Antibody substitutions against a YdhG-like domain-containing protein

The antibody Fv covers a surface of strands and loops on its target, a YdhG-like domain-containing protein. The heavy chain lies mostly over aromatic and aliphatic side chains, while the light chain meets a more polar, charged area. Every structure and effect described here is computed, not measured.

Target: MAVKYQFLEEYLETLPINQREIVEELDRYVLNSSDKISFKFSYGLPFYEYIKNVCYINCKKNGVVNLGFWNGKFLKDIPGLEFEGRVMIKAFTYRILEDINEEVLVYSLHEALRLQDEMY

Starting binder: VH: EVQLVQSGAEVKKPGESLKISCQAFGYTFTDYIMEWIRQMPGQGLEWIGLIFPEEGLTNYNENFKGQATLSADKSSSTAYLQWSSLKASDTAMYFCARGFGKAFEENFFAYWGQGTMVTVSS VL: DVVMTQTPLSLPVTPGEPASISCTSGQSLLDSDGDNLLHWYLQKPGQSPKLLIYKASNRASGVPDRFSGSGSGTDFTLKISRVEAEDVGVYFCSQALQNPATFGQGTKLEIK

Modelled complex:
Amino acid sequence: MAVKYQFLEEYLETLPINQREIVEELDRYVLNSSDKISFKFSYGLPFYEYIKNVCYINCKKNGVVNLGFWNGKFLKDIPGLEFEGRVMIKAFTYRILEDINEEVLVYSLHEALRLQDEMY
Amino acid sequence: EVQLVQSGAEVKKPGESLKISCQAFGYTFTDYIMEWIRQMPGQGLEWIGLIFPEEGLTNYNENFKGQATLSADKSSSTAYLQWSSLKASDTAMYFCARGFGKAFEENFFAYWGQGTMVTVSS
Amino acid sequence: DVVMTQTPLSLPVTPGEPASISCTSGQSLLDSDGDNLLHWYLQKPGQSPKLLIYKASNRASGVPDRFSGSGSGTDFTLKISRVEAEDVGVYFCSQALQNPATFGQGTKLEIK
């Protein structure tokens, strides 16, 4: 079922409250990492683009929220950022708001942007 | 109707190189990971590696680094597998497969090409 | 590399009877999202492999409901409730949690 959204608020309305809270916080952290990041929907999911795709949010039916890093293969030695069957993408896994490790997340976002600046 | 159409069978001598193609139809080529798997005669399957065509990013089975090279041509929606310095033990059916991967999902091989038989005569 | 072990390697079956194939992984295939990244493929004679079951228990599009997958962690089973002549071929399990993706040796299902 492909649903097209224009705004994050529309997508949030489709989510259970616990996932909604996590997505709202992730959105804030991602957008705060650079004023050059734009939001878009791709594949029915929230995507964030700097020079290229940086990360995306995937809300699973079992209540899990993933924050996936598009070029995650090149983000090394970051606690909790795992492939787990993804080949190029590494993701954080969140079940509750308290699972968000601010220091690790902010570092990961900074590194993702730095890598794009180097690569492009 | 996703289709993957591979180039024809090849007969090679040891030491020669190989380049086989896999042309994609019925989907947006650059949105999905393309993977390569081989099957030696009477034996199981070996994953060779993958390419994400949009970015040209590759990931290889360590056993084949230095031998296999993956590339893609976005304009023709075609992926290529190159293999250097073939040995008789490289005789196999070579498959391309489209991964699950809109680059963000767990990997499994949803659609397969028809296979390219490569025979390396001793 | 994650070792995948299938049993049996050869499986002769009388049409209409059930069949069962075991796949054991050298390590757990359960990811942190709660999915088992274990997949089954069928390669019919003279054909390419085709996806049969993904994530341990989900049937791929067009796969008859006589096929079912079960298991978690390291032990997985593919069952065919009533084997038909068209089910002959080689069945492979595969893991995709760890790079490189790896496959079991294959189980050749044949009609007696």

Numbering is sequential along each chain. Binder residues are marked heavy or light; all others belong to the target.

1. Would heavy L50F + F104Q be a gain or a loss for binding? Prediction: A large loss, so the starting design remains the running best. Heavy L50 in CDR-H2 originally touches target V87, and heavy F104 in CDR-H3 nestles among Y43, L45, F47, Y56, W70 and I89. Polar glutamine may suit that hydrophobic pocket poorly, but this design has no reliable pose, and neither substitution is isolated.

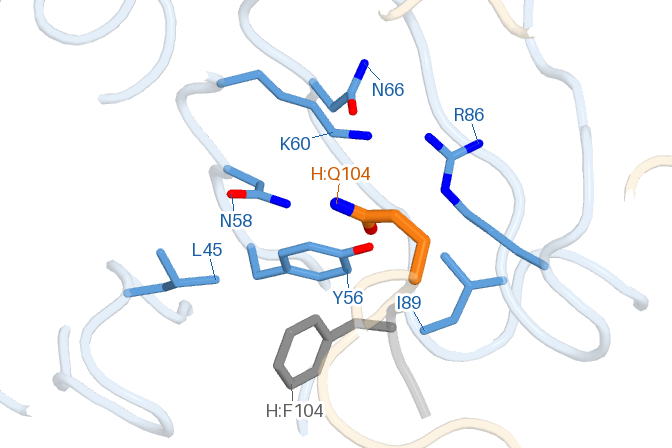
Heavy F104Q, overlaid on the earlier pose near target L45, Y56 and I89, with the old side chain gray, the new orange and target residues blue. These views use one predicted model apiece and draw its polar contacts as dashes; only those that persist from model to model count as bonds in the text.

2. Is heavy F104Y + light L97H favourable or unfavourable for binding? Prediction: Neither; it looks neutral and is not kept. Tyrosine retains target Y43, L45 and Y56, adding a backbone hydrogen bond with Y56 but losing the other pocket contacts. In CDR-L3, histidine gives up packing against E84 while preserving the backbone bond to G85. New contacts elsewhere with V87 and E84 may compensate.

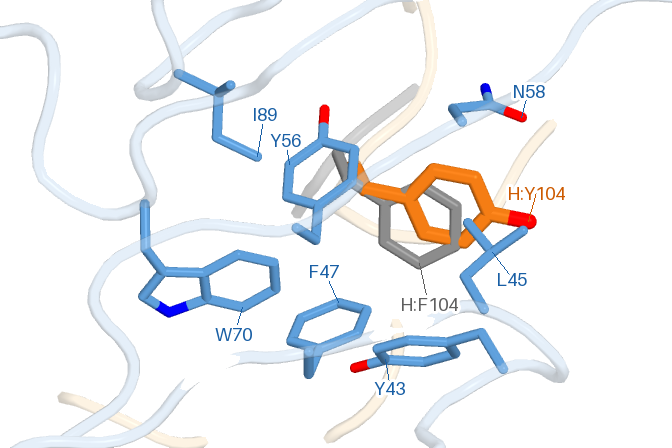
Heavy F104Y among target Y43, L45, Y56 and W70.

3. Does heavy D31F + L57W strengthen, weaken or preserve binding? Prediction: Strengthens, by this estimate, and both carry forward. In CDR-H1, phenylalanine rests against target Y43, which aspartate only grazes. In CDR-H2, tryptophan extends leucine's contact with M88 to W70 and I89. Both rings plausibly bury more hydrophobic surface, though this design cannot apportion the credit.

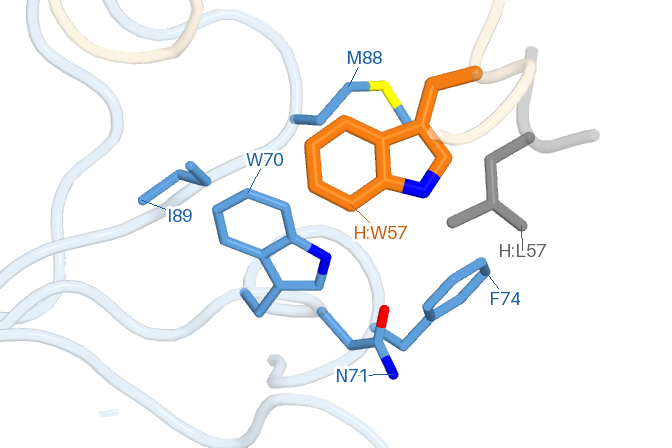
Heavy L57W beside target W70, M88 and I89.

4. True or false: with heavy W57L, the binder no longer binds as well as the running best? Prediction: True, it binds less well, so tryptophan stays. Leucine keeps target M88 but loses W70 and I89. This reversal isolates the position and suggests that the broad indole ring helps by spanning those side chains.

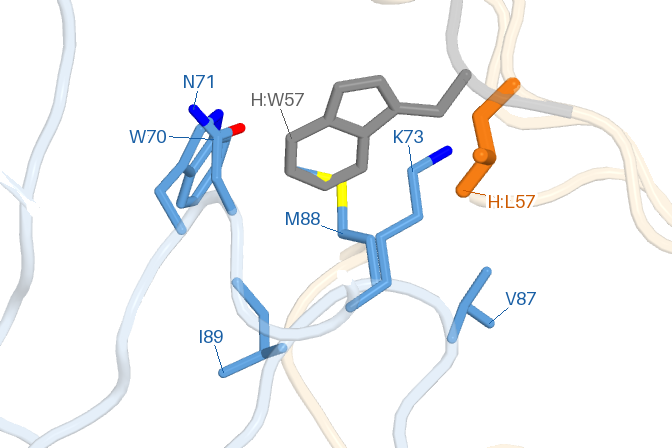
Heavy W57L beside target W70, M88 and I89.

5. Is heavy F52A + F104I worth making? Prediction: Probably not; binding falls sharply, and the pair is dropped. Alanine in CDR-H2 loses target W70 and merely brushes M88, while heavy E55 and heavy W57 also lose W70. Isoleucine gains a backbone hydrogen bond with Y56 but no longer reaches Y43 or L45. Thinner packing at either site could contribute.

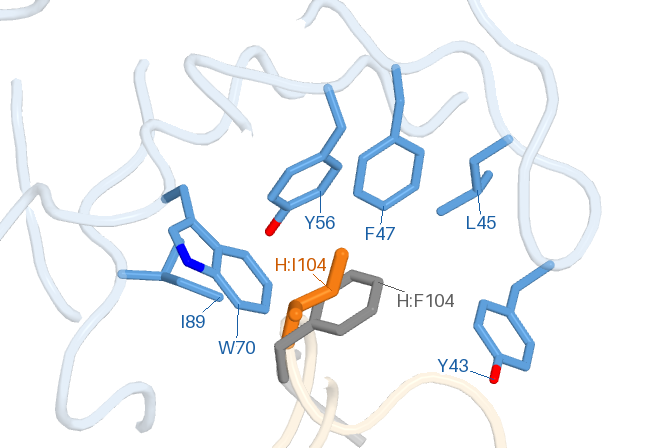
Heavy F104I with target Y43, L45, F47 and Y56.

6. Would heavy F52V be a gain or a loss for binding? Prediction: A loss, so phenylalanine remains. Its ring lies against target W70, whereas valine makes only a glancing contact with V87. Hydrophobic character alone seems insufficient without the reach of the ring.

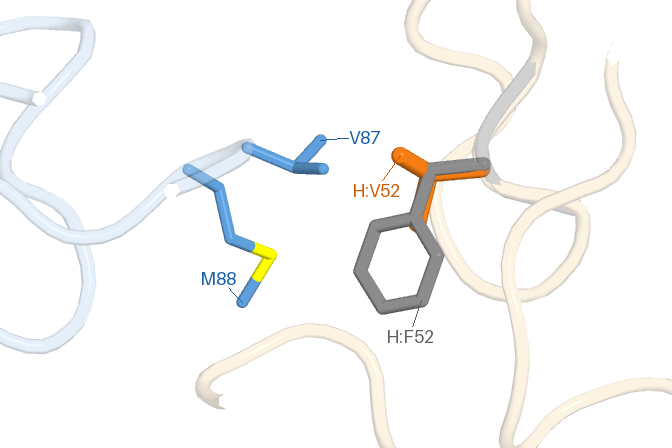
Heavy F52V near target V87 and M88, with the old binder overlaid on the new pose.

7. Is heavy E55W favourable or unfavourable for binding? Prediction: Unfavourable, and it is set aside. Both glutamate and tryptophan at this CDR-H2 position touch target W70, but the substitution costs heavy F52 and heavy W57 their own W70 contacts. Another bulky ring may crowd neighbours that already fit.

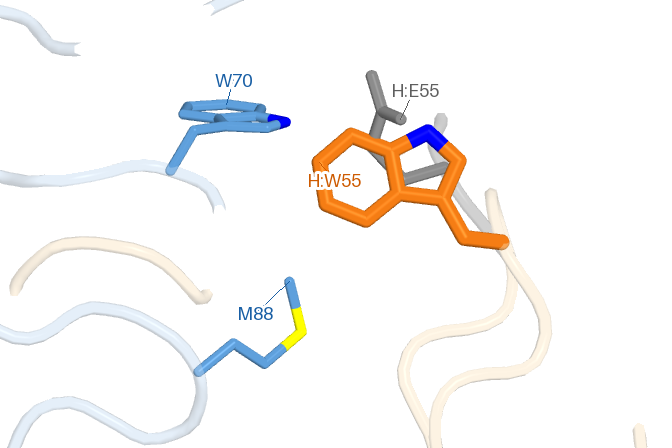
Heavy E55W beside target W70 and M88.

8. Does heavy W57T + F104M strengthen, weaken or preserve binding? Prediction: Weakens it greatly, by this estimate; neither is kept. Threonine holds target M88 but loses W70 and I89, as leucine does. Methionine retains the pocket contacts and adds a backbone hydrogen bond with R86, yet the light chain loses contacts with T93, N62 and N66. Removing tryptophan probably contributes, although methionine may share the cost.

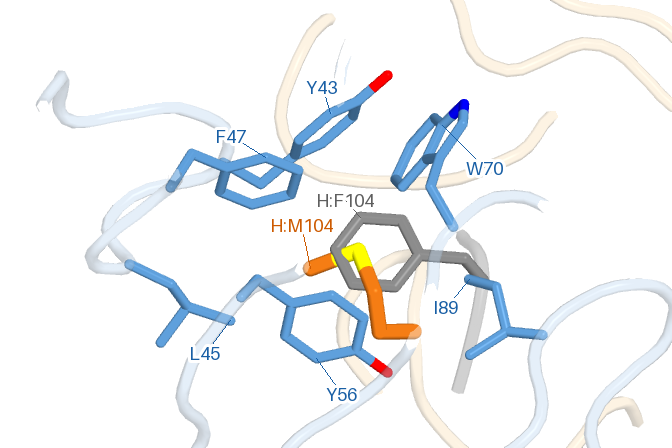
Heavy F104M among target Y43, F47, Y56 and W70.

9. True or false: with heavy L50F + light S32D, binding falls short of the running best? Prediction: True, it is weaker, and both are dropped. Phenylalanine adds target M88 to leucine's V87 contact. In CDR-L1, aspartate replaces serine's side-chain hydrogen bond to E84 with a negative charge near that same acid, and light D35 loses its salt bridge to K60. Repulsion is plausible, though not isolated from the heavy substitution.

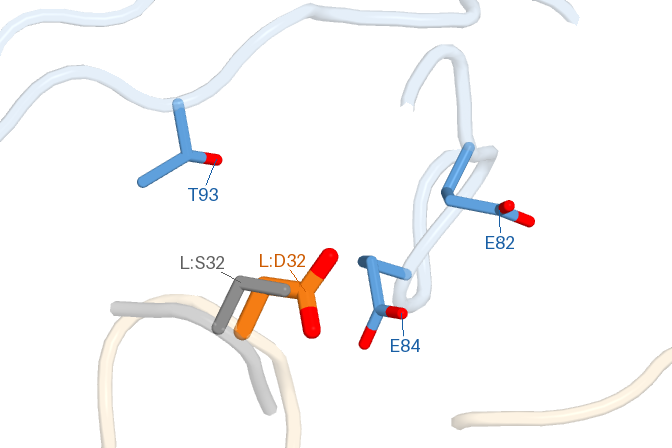
Light S32D near target E82, E84 and T93.

10. Is light D33N worth making? Prediction: Probably, yes. Binding improves, and this becomes the running best. Asparagine in CDR-L1 keeps aspartate's backbone hydrogen bond with target N62 and its hydrogen bond to N66, but both this position and light D35 lose salt bridges to K60. The contacts do not explain the gain; a neutral amide may cost less to bury.

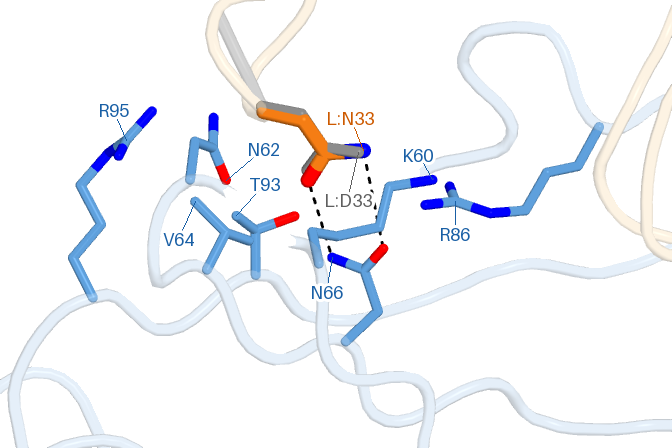
Light D33N near target K60, N62 and N66.

11. Would heavy F104L + light L97I be a gain or a loss for binding? Prediction: A loss, leaving the running best unchanged. The new leucine fills much of the pocket but misses target L45. Isoleucine keeps the backbone bond to G85 and stops touching E84. Either reduction in packing could matter, however conservative the substitutions look.

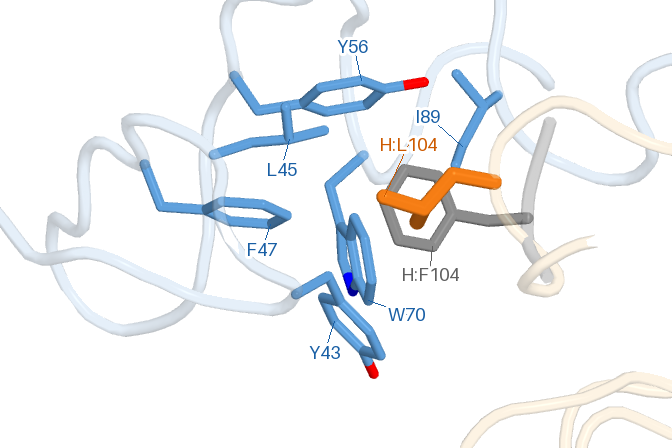
Heavy F104L with target L45, F47, Y56 and W70.

12. Is heavy K102P + F104D favourable or unfavourable for binding? Prediction: Neither; it looks neutral and is not adopted. Aspartate loses all of phenylalanine's steady contacts. However, proline adds target Y56, W70 and a backbone hydrogen bond with N58 to lysine's Y43 contact. Heavy F100 also reaches R86 and I89, and heavy E105 pairs with K60. CDR-H3 appears to compensate by rearranging.

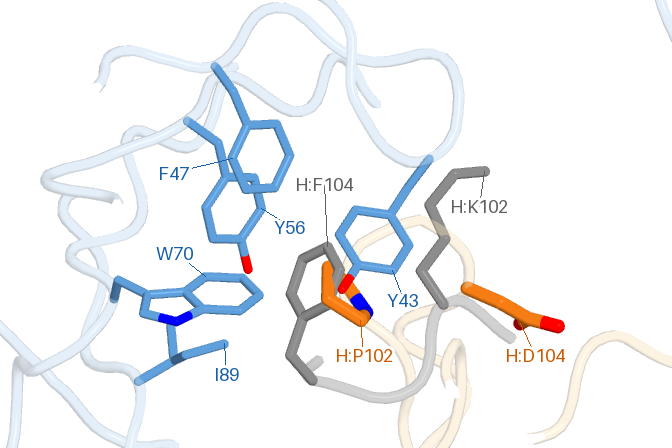
Heavy K102P + F104D near target Y43, Y56 and W70, with the old binder overlaid on the new pose.

13. Does heavy N107M + light L97Y strengthen, weaken or preserve binding? Prediction: Strengthens, by this estimate, and both join the running best. Methionine in CDR-H3 settles against target V87, where asparagine only skims G85 and V87. Tyrosine preserves leucine's E84 packing and G85 backbone bond while adding a hydrogen bond to E84. Either the nonpolar contact or the polar one could supply the gain.

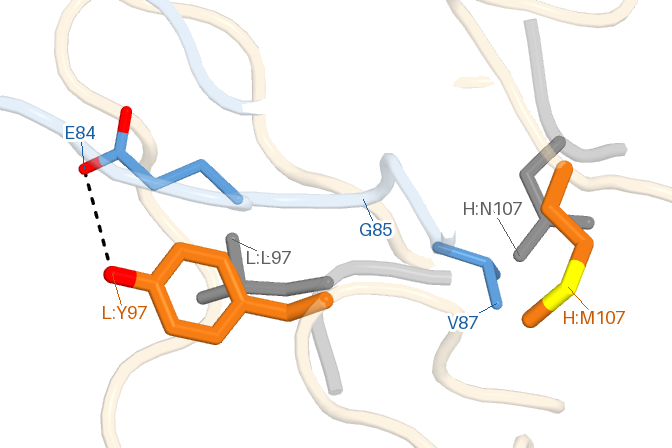
Heavy N107M + light L97Y beside target E84, G85 and V87.

14. True or false: with heavy I33L + K102L, the binder no longer binds as well as the running best? Prediction: False; it binds about as well, though neither is kept. Heavy position 33 in CDR-H1 makes no lasting contact either way, and leucine at heavy 102 touches target Y43 as lysine does, suggesting that the charge is dispensable. Light Y97 loses its hydrogen bond to E84 without an evident net cost.

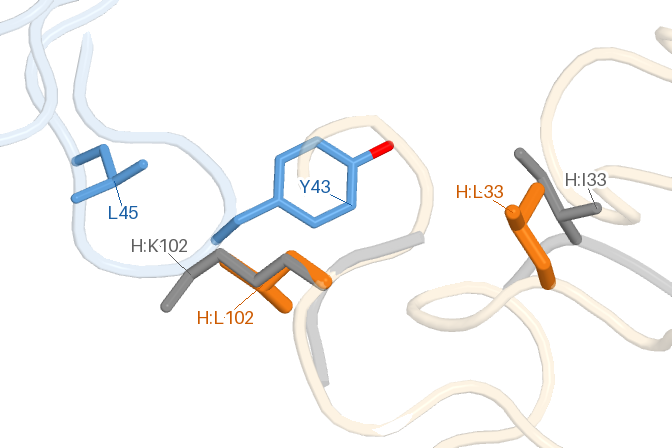
Heavy I33L + K102L with target Y43 and L45.

15. Is light S32L worth making? Prediction: Probably not; binding falls, so serine stays. Leucine retains the backbone hydrogen bonds with target E84 and R95 and the contact with T93, but can only rest against E84 where serine's side chain forms a hydrogen bond. As with aspartate, losing the small hydroxyl donor may be the cost.

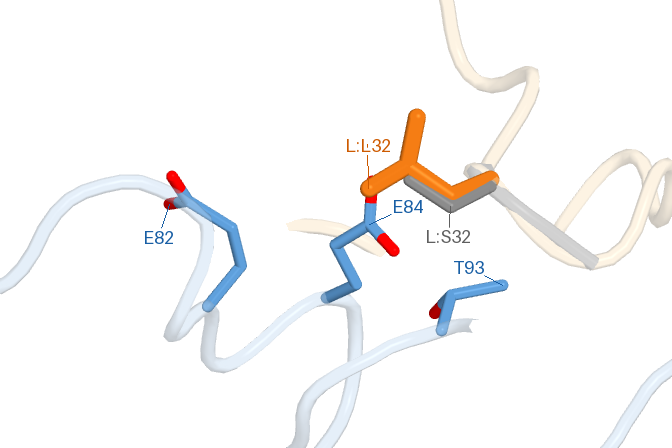
Light S32L near target E82, E84 and T93.

16. Would heavy W57L + K102F be a gain or a loss for binding? Prediction: A large loss, and neither carries forward. Leucine again keeps target M88 while losing W70 and I89. Phenylalanine retains lysine's Y43 contact and adds M1. The missing tryptophan probably contributes, but the contacts do not explain why the drop exceeds that in design 4.

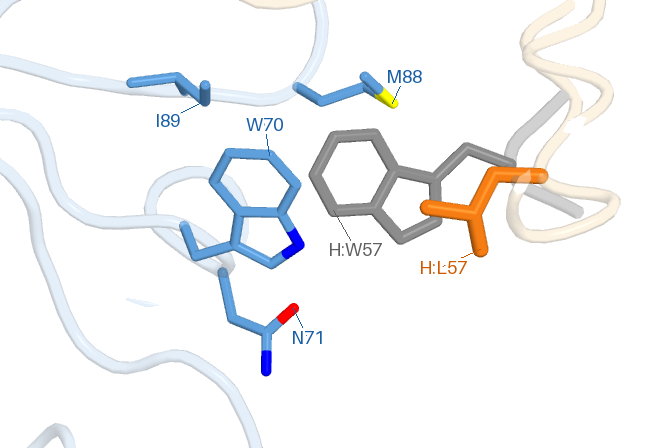
Heavy W57L near target W70, N71, M88 and I89.

The best overall is design 13, predicted to bind far better than the start. It carries heavy D31F + L57W + N107M and light D33N + L97Y.

Final binder: VH: EVQLVQSGAEVKKPGESLKISCQAFGYTFTFYIMEWIRQMPGQGLEWIGLIFPEEGWTNYNENFKGQATLSADKSSSTAYLQWSSLKASDTAMYFCARGFGKAFEEMFFAYWGQGTMVTVSS VL: DVVMTQTPLSLPVTPGEPASISCTSGQSLLDSNGDNLLHWYLQKPGQSPKLLIYKASNRASGVPDRFSGSGSGTDFTLKISRVEAEDVGVYFCSQAYQNPATFGQGTKLEIK

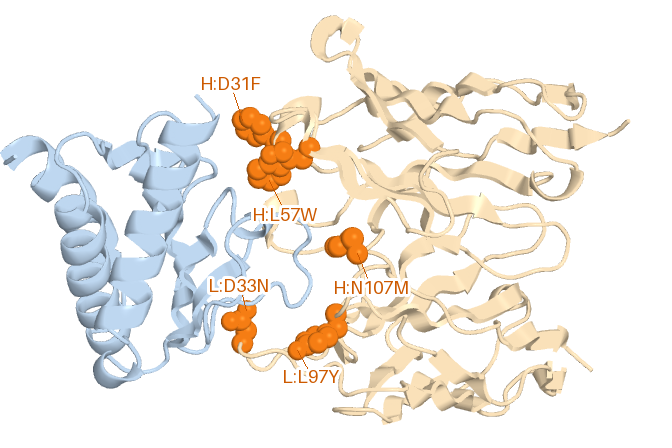
The final complex, with the target pale blue, the binder pale orange and side chains that differ from the start as orange spheres.

What does this target want from a binder? The predictions favour aromatic coverage of target W70, M88 and I89 by heavy F52 and heavy W57, each supported by a single substitution. Heavy F104 suits the neighbouring hydrophobic pocket: its replacements, always paired with another substitution, at best break even. Heavy F31 against Y43, heavy M107 against V87 and light Y97 against E84 belong to favoured pairs, with their individual shares unknown.

On the polar side, the predictions favour neutral hydrogen-bonding groups: light S32 beside target E84, and light N33 beside N62 and N66. They disfavour shrinking the CDR-H2 rings, adding tryptophan at heavy 55, and replacing the hydroxyl at light 32 with a hydrophobic group or, less certainly, an acid.